Scientist: The target is a DUF2635 domain-containing protein from Salmonella enterica, possibly just one domain of it: MKTLFIKPAPGCAVRDPDTLEFLQPGGEEKPFTSYWCRRLDDGDVVEFDPNATTAPAKPPKNAVVTAADVEKDA

The starting binder is a nanobody, numbered sequentially along its chain: QVQLQESGGGLVQAGGSLRLSCAASGTTLIIDLMGWYRQAPGKEREFVATIEYDGDTRYADSVKGRFTISRDNAKNTVYLQMNSLKPEDTAVYYCAVIIRERGPYKYLDAYWGQGTQVTVSS

Modelled complex:
Amino acid sequence: MKTLFIKPAPGCAVRDPDTLEFLQPGGEEKPFTSYWCRRLDDGDVVEFDPNATTAPAKPPKNAVVTAADVEKDA
Amino acid sequence: QVQLQESGGGLVQAGGSLRLSCAASGTTLIIDLMGWYRQAPGKEREFVATIEYDGDTRYADSVKGRFTISRDNAKNTVYLQMNSLKPEDTAVYYCAVIIRERGPYKYLDAYWGQGTQVTVSS
């Protein structure tokens, strides 16, 4: 399966449809799906070069921010 | 205000089938993605299946070949057909949608249903 290396465009917050978590600001490798292609087309994400100068150390996983106080309704 | 109404959960014997439905209302925006997620007691919530507005689908490996997701864009409704159910499929199943909000901040917000229990007895 093809993949993309994408990160949120400036001023954008984008969710991963598999986890429903926000895409990390430094970017992630994601499958080449129509969801992510639409995010590219709409300017919500941009591609980045994973082979660029050494990326910052893998961000430590902070405490997961959950929307616990809103998840009970819908 | 976006509202999600789930139905179709229940108790079923192993090998049986259930069909879950979830209708989204309270928005005139195109719903970019609709999906099903589940959480068994003592476990983390996991992805089950998603379907995009244009019909592209994705499935967790544990359900491929047994579950089928579909959507009716005219009704803003997503379905999950669950066949060949196993006791390991027992969980609360949550419907979720992702909608691109309009405004100065380009947020793709997620909205969740309250969950529906699926119990598969052996």

How does it sit on the target?

Colleague: It has no reliably predicted position, so its residues have no contacts we can trust. The structures and binding changes here all come from computation, not measurement.

Scientist: Take R100->E, a charge reversal in the binder's CDR3. Which is predicted to bind more tightly, the mutant or the start?

Colleague: Neither; they look equivalent. The placement stays uncertain, and the start remains the working design.

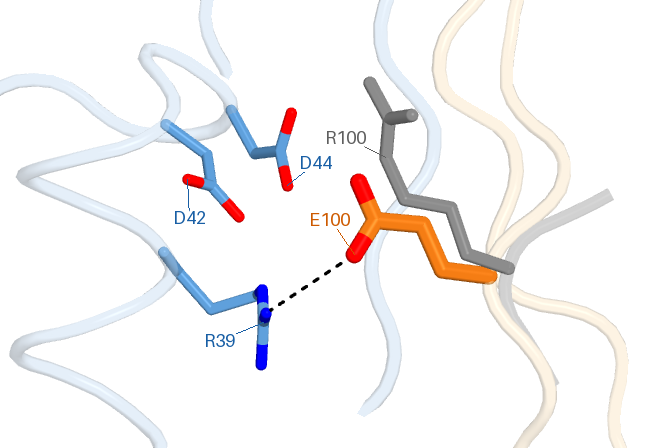
R100->E near target R39, D42 and D44, with the old binder laid onto the new pose, the old side chain gray, the new one orange and target residues blue. These views use one predicted model apiece and draw its polar contacts as dashes; the text goes by what most predictions agree on, which may be fewer bonds.

Scientist: Would R100->E/D109->E, which also lengthens an acidic CDR3 side chain, be expected to raise or lower binding?

Colleague: It would likely leave binding unchanged. Neither glutamate has a dependable partner.

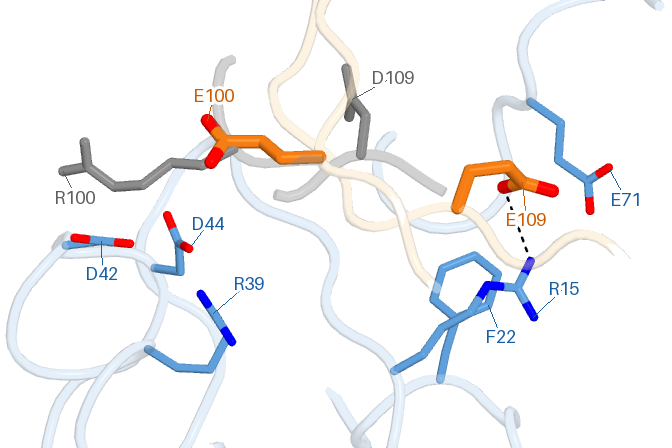
R100->E/D109->E with target R15, F22, R39, D42 and D44.

Scientist: Does L33->I/E52->D, in CDR1 and CDR2, weaken or strengthen the modelled association?

Colleague: It does neither. Contacts do emerge: I33 rests against target P17 and Y35, and D52 hydrogen-bonds to target S34. They bring no predicted gain, so we keep the start.

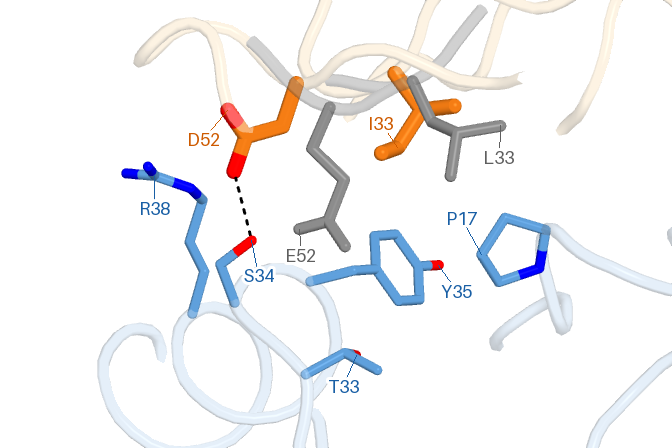
L33->I/E52->D with target P17, S34, Y35 and R38.

Scientist: Is D56->G, which removes a CDR2 side chain, likely to hurt the interaction?

Colleague: No, predicted binding stays about the same, and the binder still has no settled position.

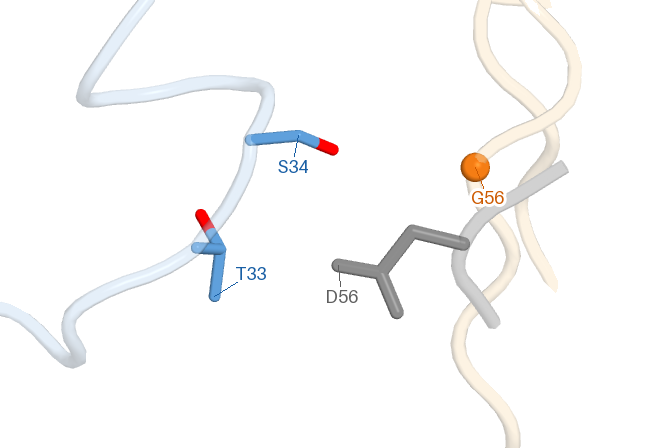
D56->G with target T33 and S34.

Scientist: Y107->Q trades a CDR3 ring for an amide. Does the mutant or the working design bind more tightly?

Colleague: They look alike in the predictions. Without a credible pose, that says little about the ring's value.

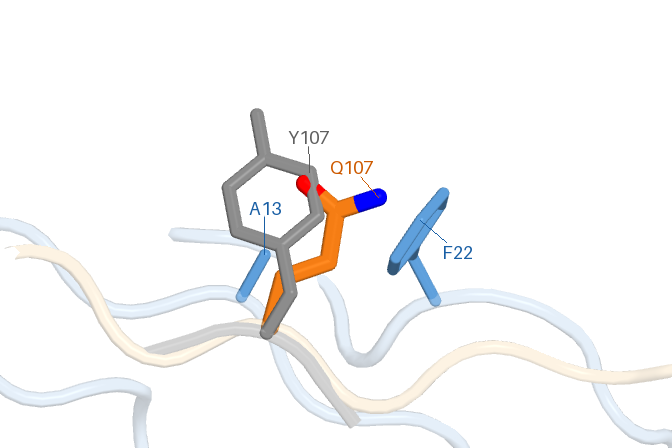
Y107->Q with target A13 and F22.

Scientist: Y53->W/Y105->T enlarges a CDR2 aromatic and removes one from CDR3. Should binding rise or fall?

Colleague: It is expected to hold level, with the docking still unresolved.

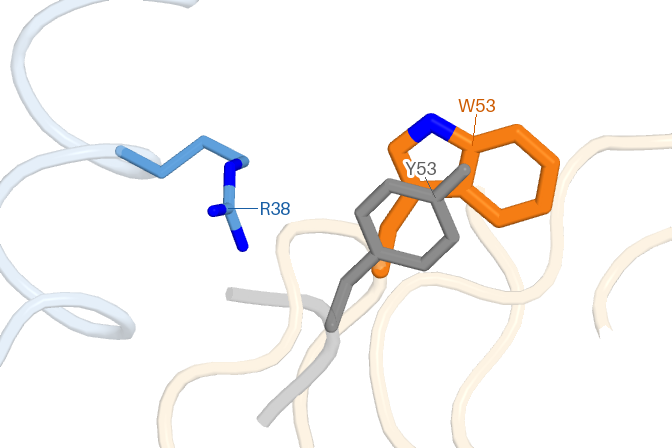
The Y53->W replacement with target R38.

Scientist: Does E52->F/R58->F, turning two CDR2 charges into rings, weaken or strengthen the association?

Colleague: It weakens it, in the model. Losing charged partners for the target could be the cause, but no trustworthy pose shows that or separates the replacements. We stay with the start.

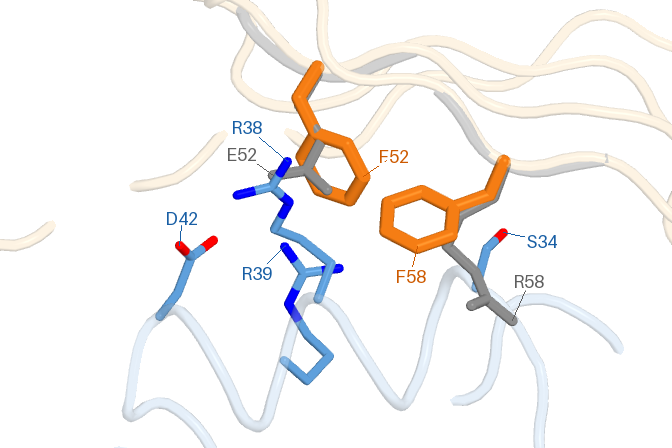
E52->F/R58->F with target S34, R38, R39 and D42, the old binder laid onto the new pose.

Scientist: Is Y53->F, which takes just a hydroxyl from CDR2, likely to hurt?

Colleague: Predicted binding hardly moves, and the placement is still unclear.

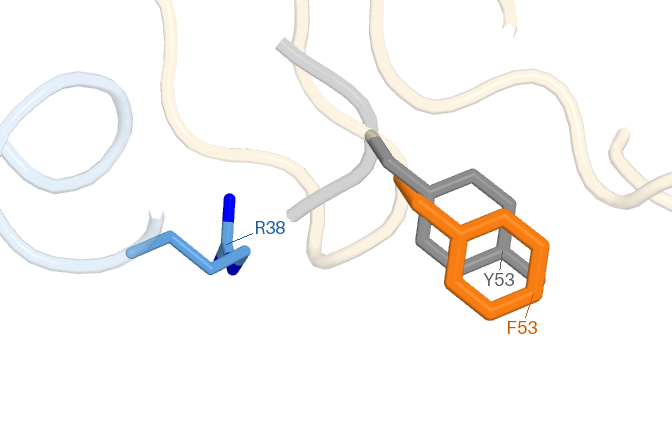
Y53->F with target R38.

Scientist: Y105->Q/L108->Q puts amides at two CDR3 positions with no established contacts. Which binds more tightly, this or the start?

Colleague: The mutant is predicted to, and it becomes the working design. Q105 only grazes target G11, but Q108 lies against target V14 and R15, its main chain hydrogen-bonding to R15 and to the backbone of target A13. Its side chain bonds to target Y35 and the R15 backbone. CDR3 seems to have found an anchor along this target loop, though neither replacement can take the credit alone.

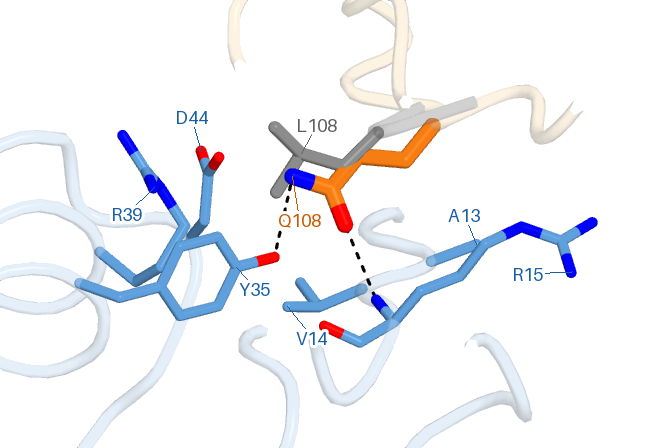
The L108->Q replacement with target A13, V14, R15 and Y35.

Scientist: Next is D56->S/K106->N. Binder D56 forms a salt bridge with target R38. Binder K106 forms one with target D44, touches C12, and hydrogen-bonds to the A13 and D42 backbones. Would this raise or lower binding?

Colleague: Raise it, the model suggests, so both replacements carry forward. S56 only brushes target S34 and R38. N106 keeps the backbone bond to target A13 and hydrogen-bonds to D44, while binder Q105 settles against target G11. Exposed salt bridges often contribute little because water competes for the charges, and a shorter residue at 106 may seat the loop better. The two effects aren't separated.

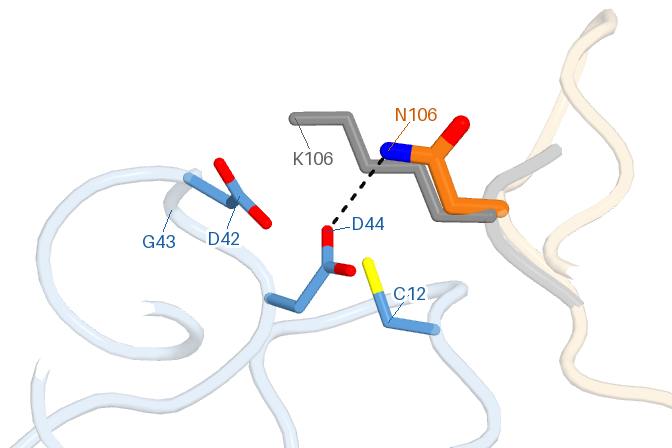
The K106->N replacement with target C12, D42 and D44.

Scientist: Q108->A shortens the CDR3 residue that lies on target V14 and R15 and hydrogen-bonds to A13, R15 and Y35. Does that weaken or strengthen the association?

Colleague: It strengthens it greatly in the prediction, and joins the working design. A108 gives up both side-chain hydrogen bonds but keeps the main-chain bonds and the packing. Binder R100 also comes up against target R39, despite their like charges. Probably a methyl fits this spot more easily than leucine or glutamine, letting the backbones pair without crowding.

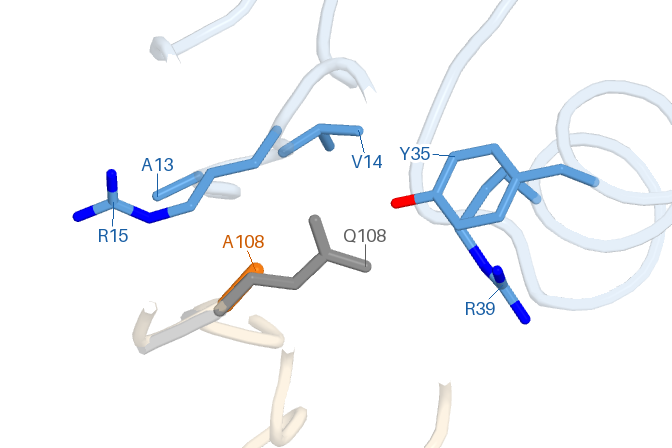
Q108->A with target A13, V14, R15 and Y35.

Scientist: In L33->Q/D109->E, the CDR1 leucine sits on target P17 and Y35, and the CDR3 aspartate just reaches target R15. Is the pair likely to hurt?

Colleague: Yes, predicted binding falls sharply, so we drop it. Both new residues keep the same neighbours. Elsewhere, binder D32 gains a salt bridge to target R39, binder S56 and I98 pick up contacts, and binder R100 stops packing against R39. I suspect the cost of pressing a polar amide onto two target rings, but E109 may share the blame.

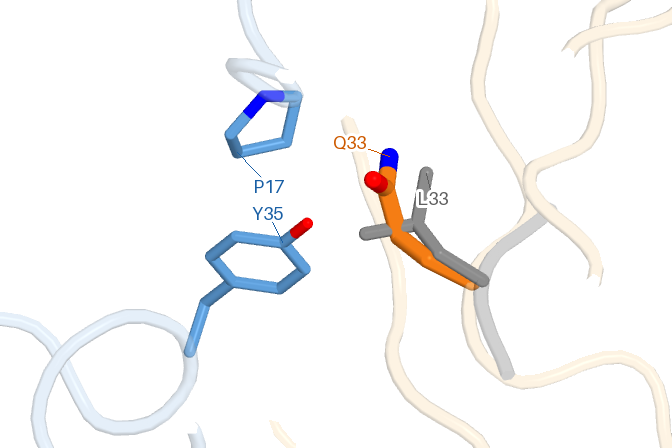
The L33->Q replacement with target P17 and Y35.

Scientist: D32->S changes a CDR1 residue that only skims target R39. Which binds more tightly, the mutant or the working design?

Colleague: The working design, by a wide predicted margin. S32 has no lasting target contact, and binder R100 loses its packing against target R39. Such small changes don't explain the size of the loss. Perhaps the aspartate offsets the nearby positive charges or supports the loop's shape.

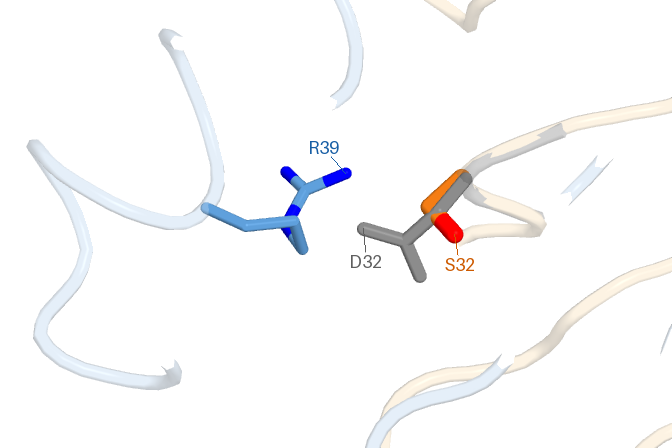
D32->S with target R39.

Scientist: Consider R58->K/A108->G. Binder R58, in CDR2, forms a salt bridge with target D18, and binder A108 packs against target V14 and R15 beside its main-chain bonds. Should binding rise or fall?

Colleague: It is expected to fall a long way, so we keep R58 and A108. K58 retains the bridge and G108 the main-chain bonds, but the packing at 108 vanishes. Binder Y37 leaves target D18, and binder R100 shifts its packing from target R39 to D44, while binder D32 bridges to R39. Glycine plausibly leaves a gap and loosens the loop, though the lysine could contribute too.

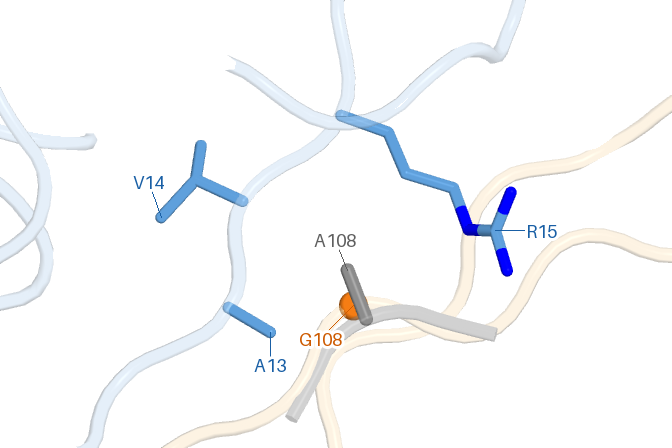
The A108->G replacement with target A13, V14 and R15.

Scientist: With D54->E/A110->P, the CDR2 aspartate being replaced pairs with target R38, and the CDR3 alanine lies against target R15 and L20. Does the association weaken or strengthen?

Colleague: The model has it weakening severely, and the binder no longer docks convincingly. Proline restricts the backbone and lacks an amide hydrogen, so it may distort CDR3 near its anchor. The longer acid might also misplace its charge. Neither is kept.

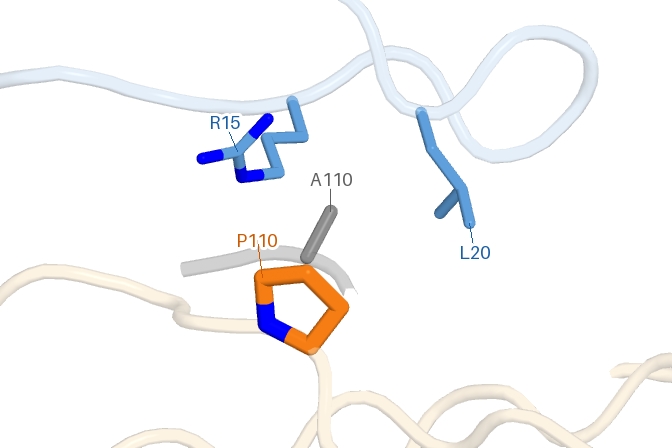
The A110->P replacement with target R15 and L20.

Scientist: Now R100->I. This CDR3 arginine forms salt bridges with target D42 and D44, but also presses against positively charged target R39. Is the replacement likely to hurt?

Colleague: No, it is predicted to help, and it enters the working design. I100 loses the bridges and simply packs against target R39. Binder I98 gains contact with target P17, although binder R102 now lies near R39's like charge. Isoleucine probably suits the arginine's hydrocarbon stem without repelling its tip. Glutamate here made no difference, but that was in a binder with no settled pose.

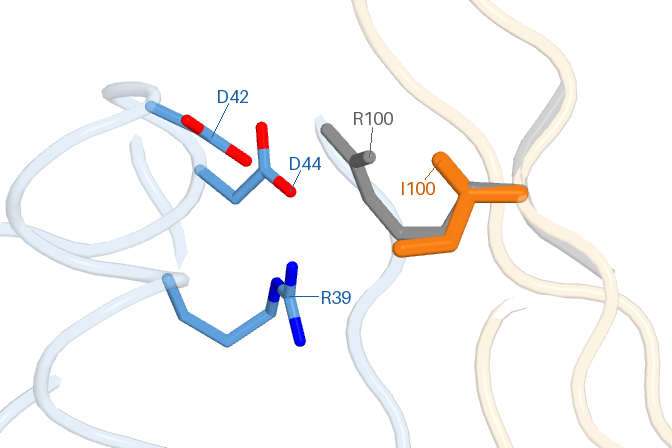
R100->I with target R39, D42 and D44.

Scientist: L33->Y puts a ring where the CDR1 leucine meets target P17 and Y35. Which version binds more tightly?

Colleague: The working design is predicted to, by far. Y33 keeps both neighbours and adds a hydrogen bond to the target P17 backbone, but binder I100 loses target R39 and binder A108 loses target V14. The larger ring may prop the interface apart. That would fit leucine-sized isoleucine being tolerated earlier, albeit alongside another replacement.

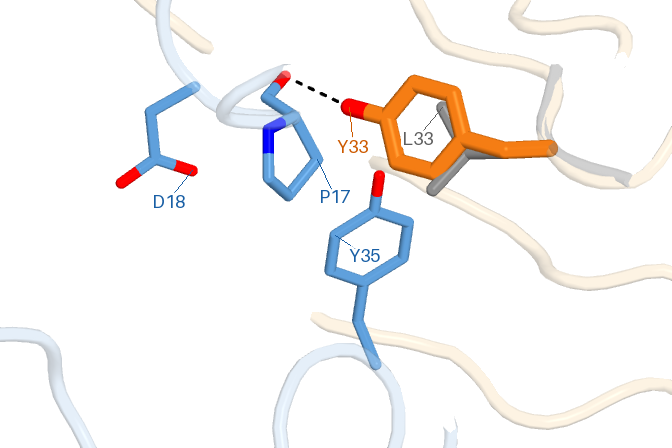
L33->Y with target P17, D18 and Y35.

Scientist: Which design comes out best overall?

Colleague: The one carrying D56->S/R100->I/Y105->Q/K106->N/L108->A, which has a confidently modelled interface and far better predicted binding than the start: QVQLQESGGGLVQAGGSLRLSCAASGTTLIIDLMGWYRQAPGKEREFVATIEYDGSTRYADSVKGRFTISRDNAKNTVYLQMNSLKPEDTAVYYCAVIIIERGPQNYADAYWGQGTQVTVSS

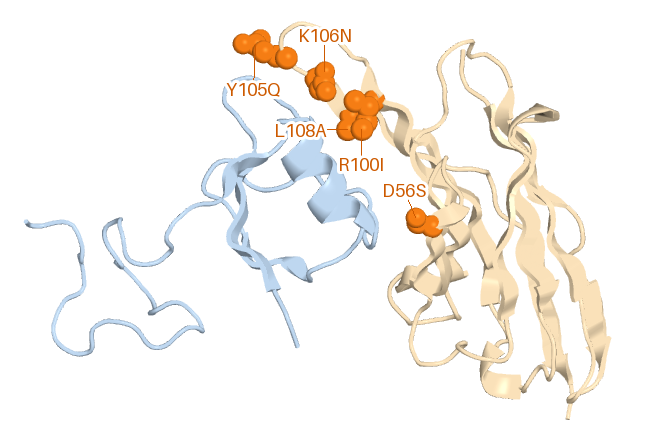
The final complex, with the target pale blue, the binder pale orange and the side chains that differ from the start as orange spheres.

Scientist: So what does this target want from a binder?

Colleague: The predictions favor a CDR3 that runs along the target loop from G11 to R15, with binder N106 and A108 bonding to the A13 backbone. Alanine does best of the residues tried at 108, apparently small enough to fit yet able to pack. Binder N106 also offers a neutral hydrogen-bonding partner to target D44, and binder Y107 covers target A13 and F22.

The target's P17, L20 and Y35 form a largely nonpolar patch, met by binder L33, I98 and A110 and by framework Y37 and W112. Moderate-sized aliphatic side chains look best at 33, and at 100 against target R39.

Around these, binder E52 and D54 pair with target R38, and binder R58 with target D18, though none of these bridges is tested alone. Binder D32 is worth keeping despite its scant contact.

The predictions argue against tyrosine at binder position 33 and arginine at 100. Less certainly, since they come in paired replacements, they disfavor glutamine at 33, glycine at 108, proline at 110 and rings at 52 and 58. Here a close fit seems to count for more than extra hydrogen bonds or salt bridges.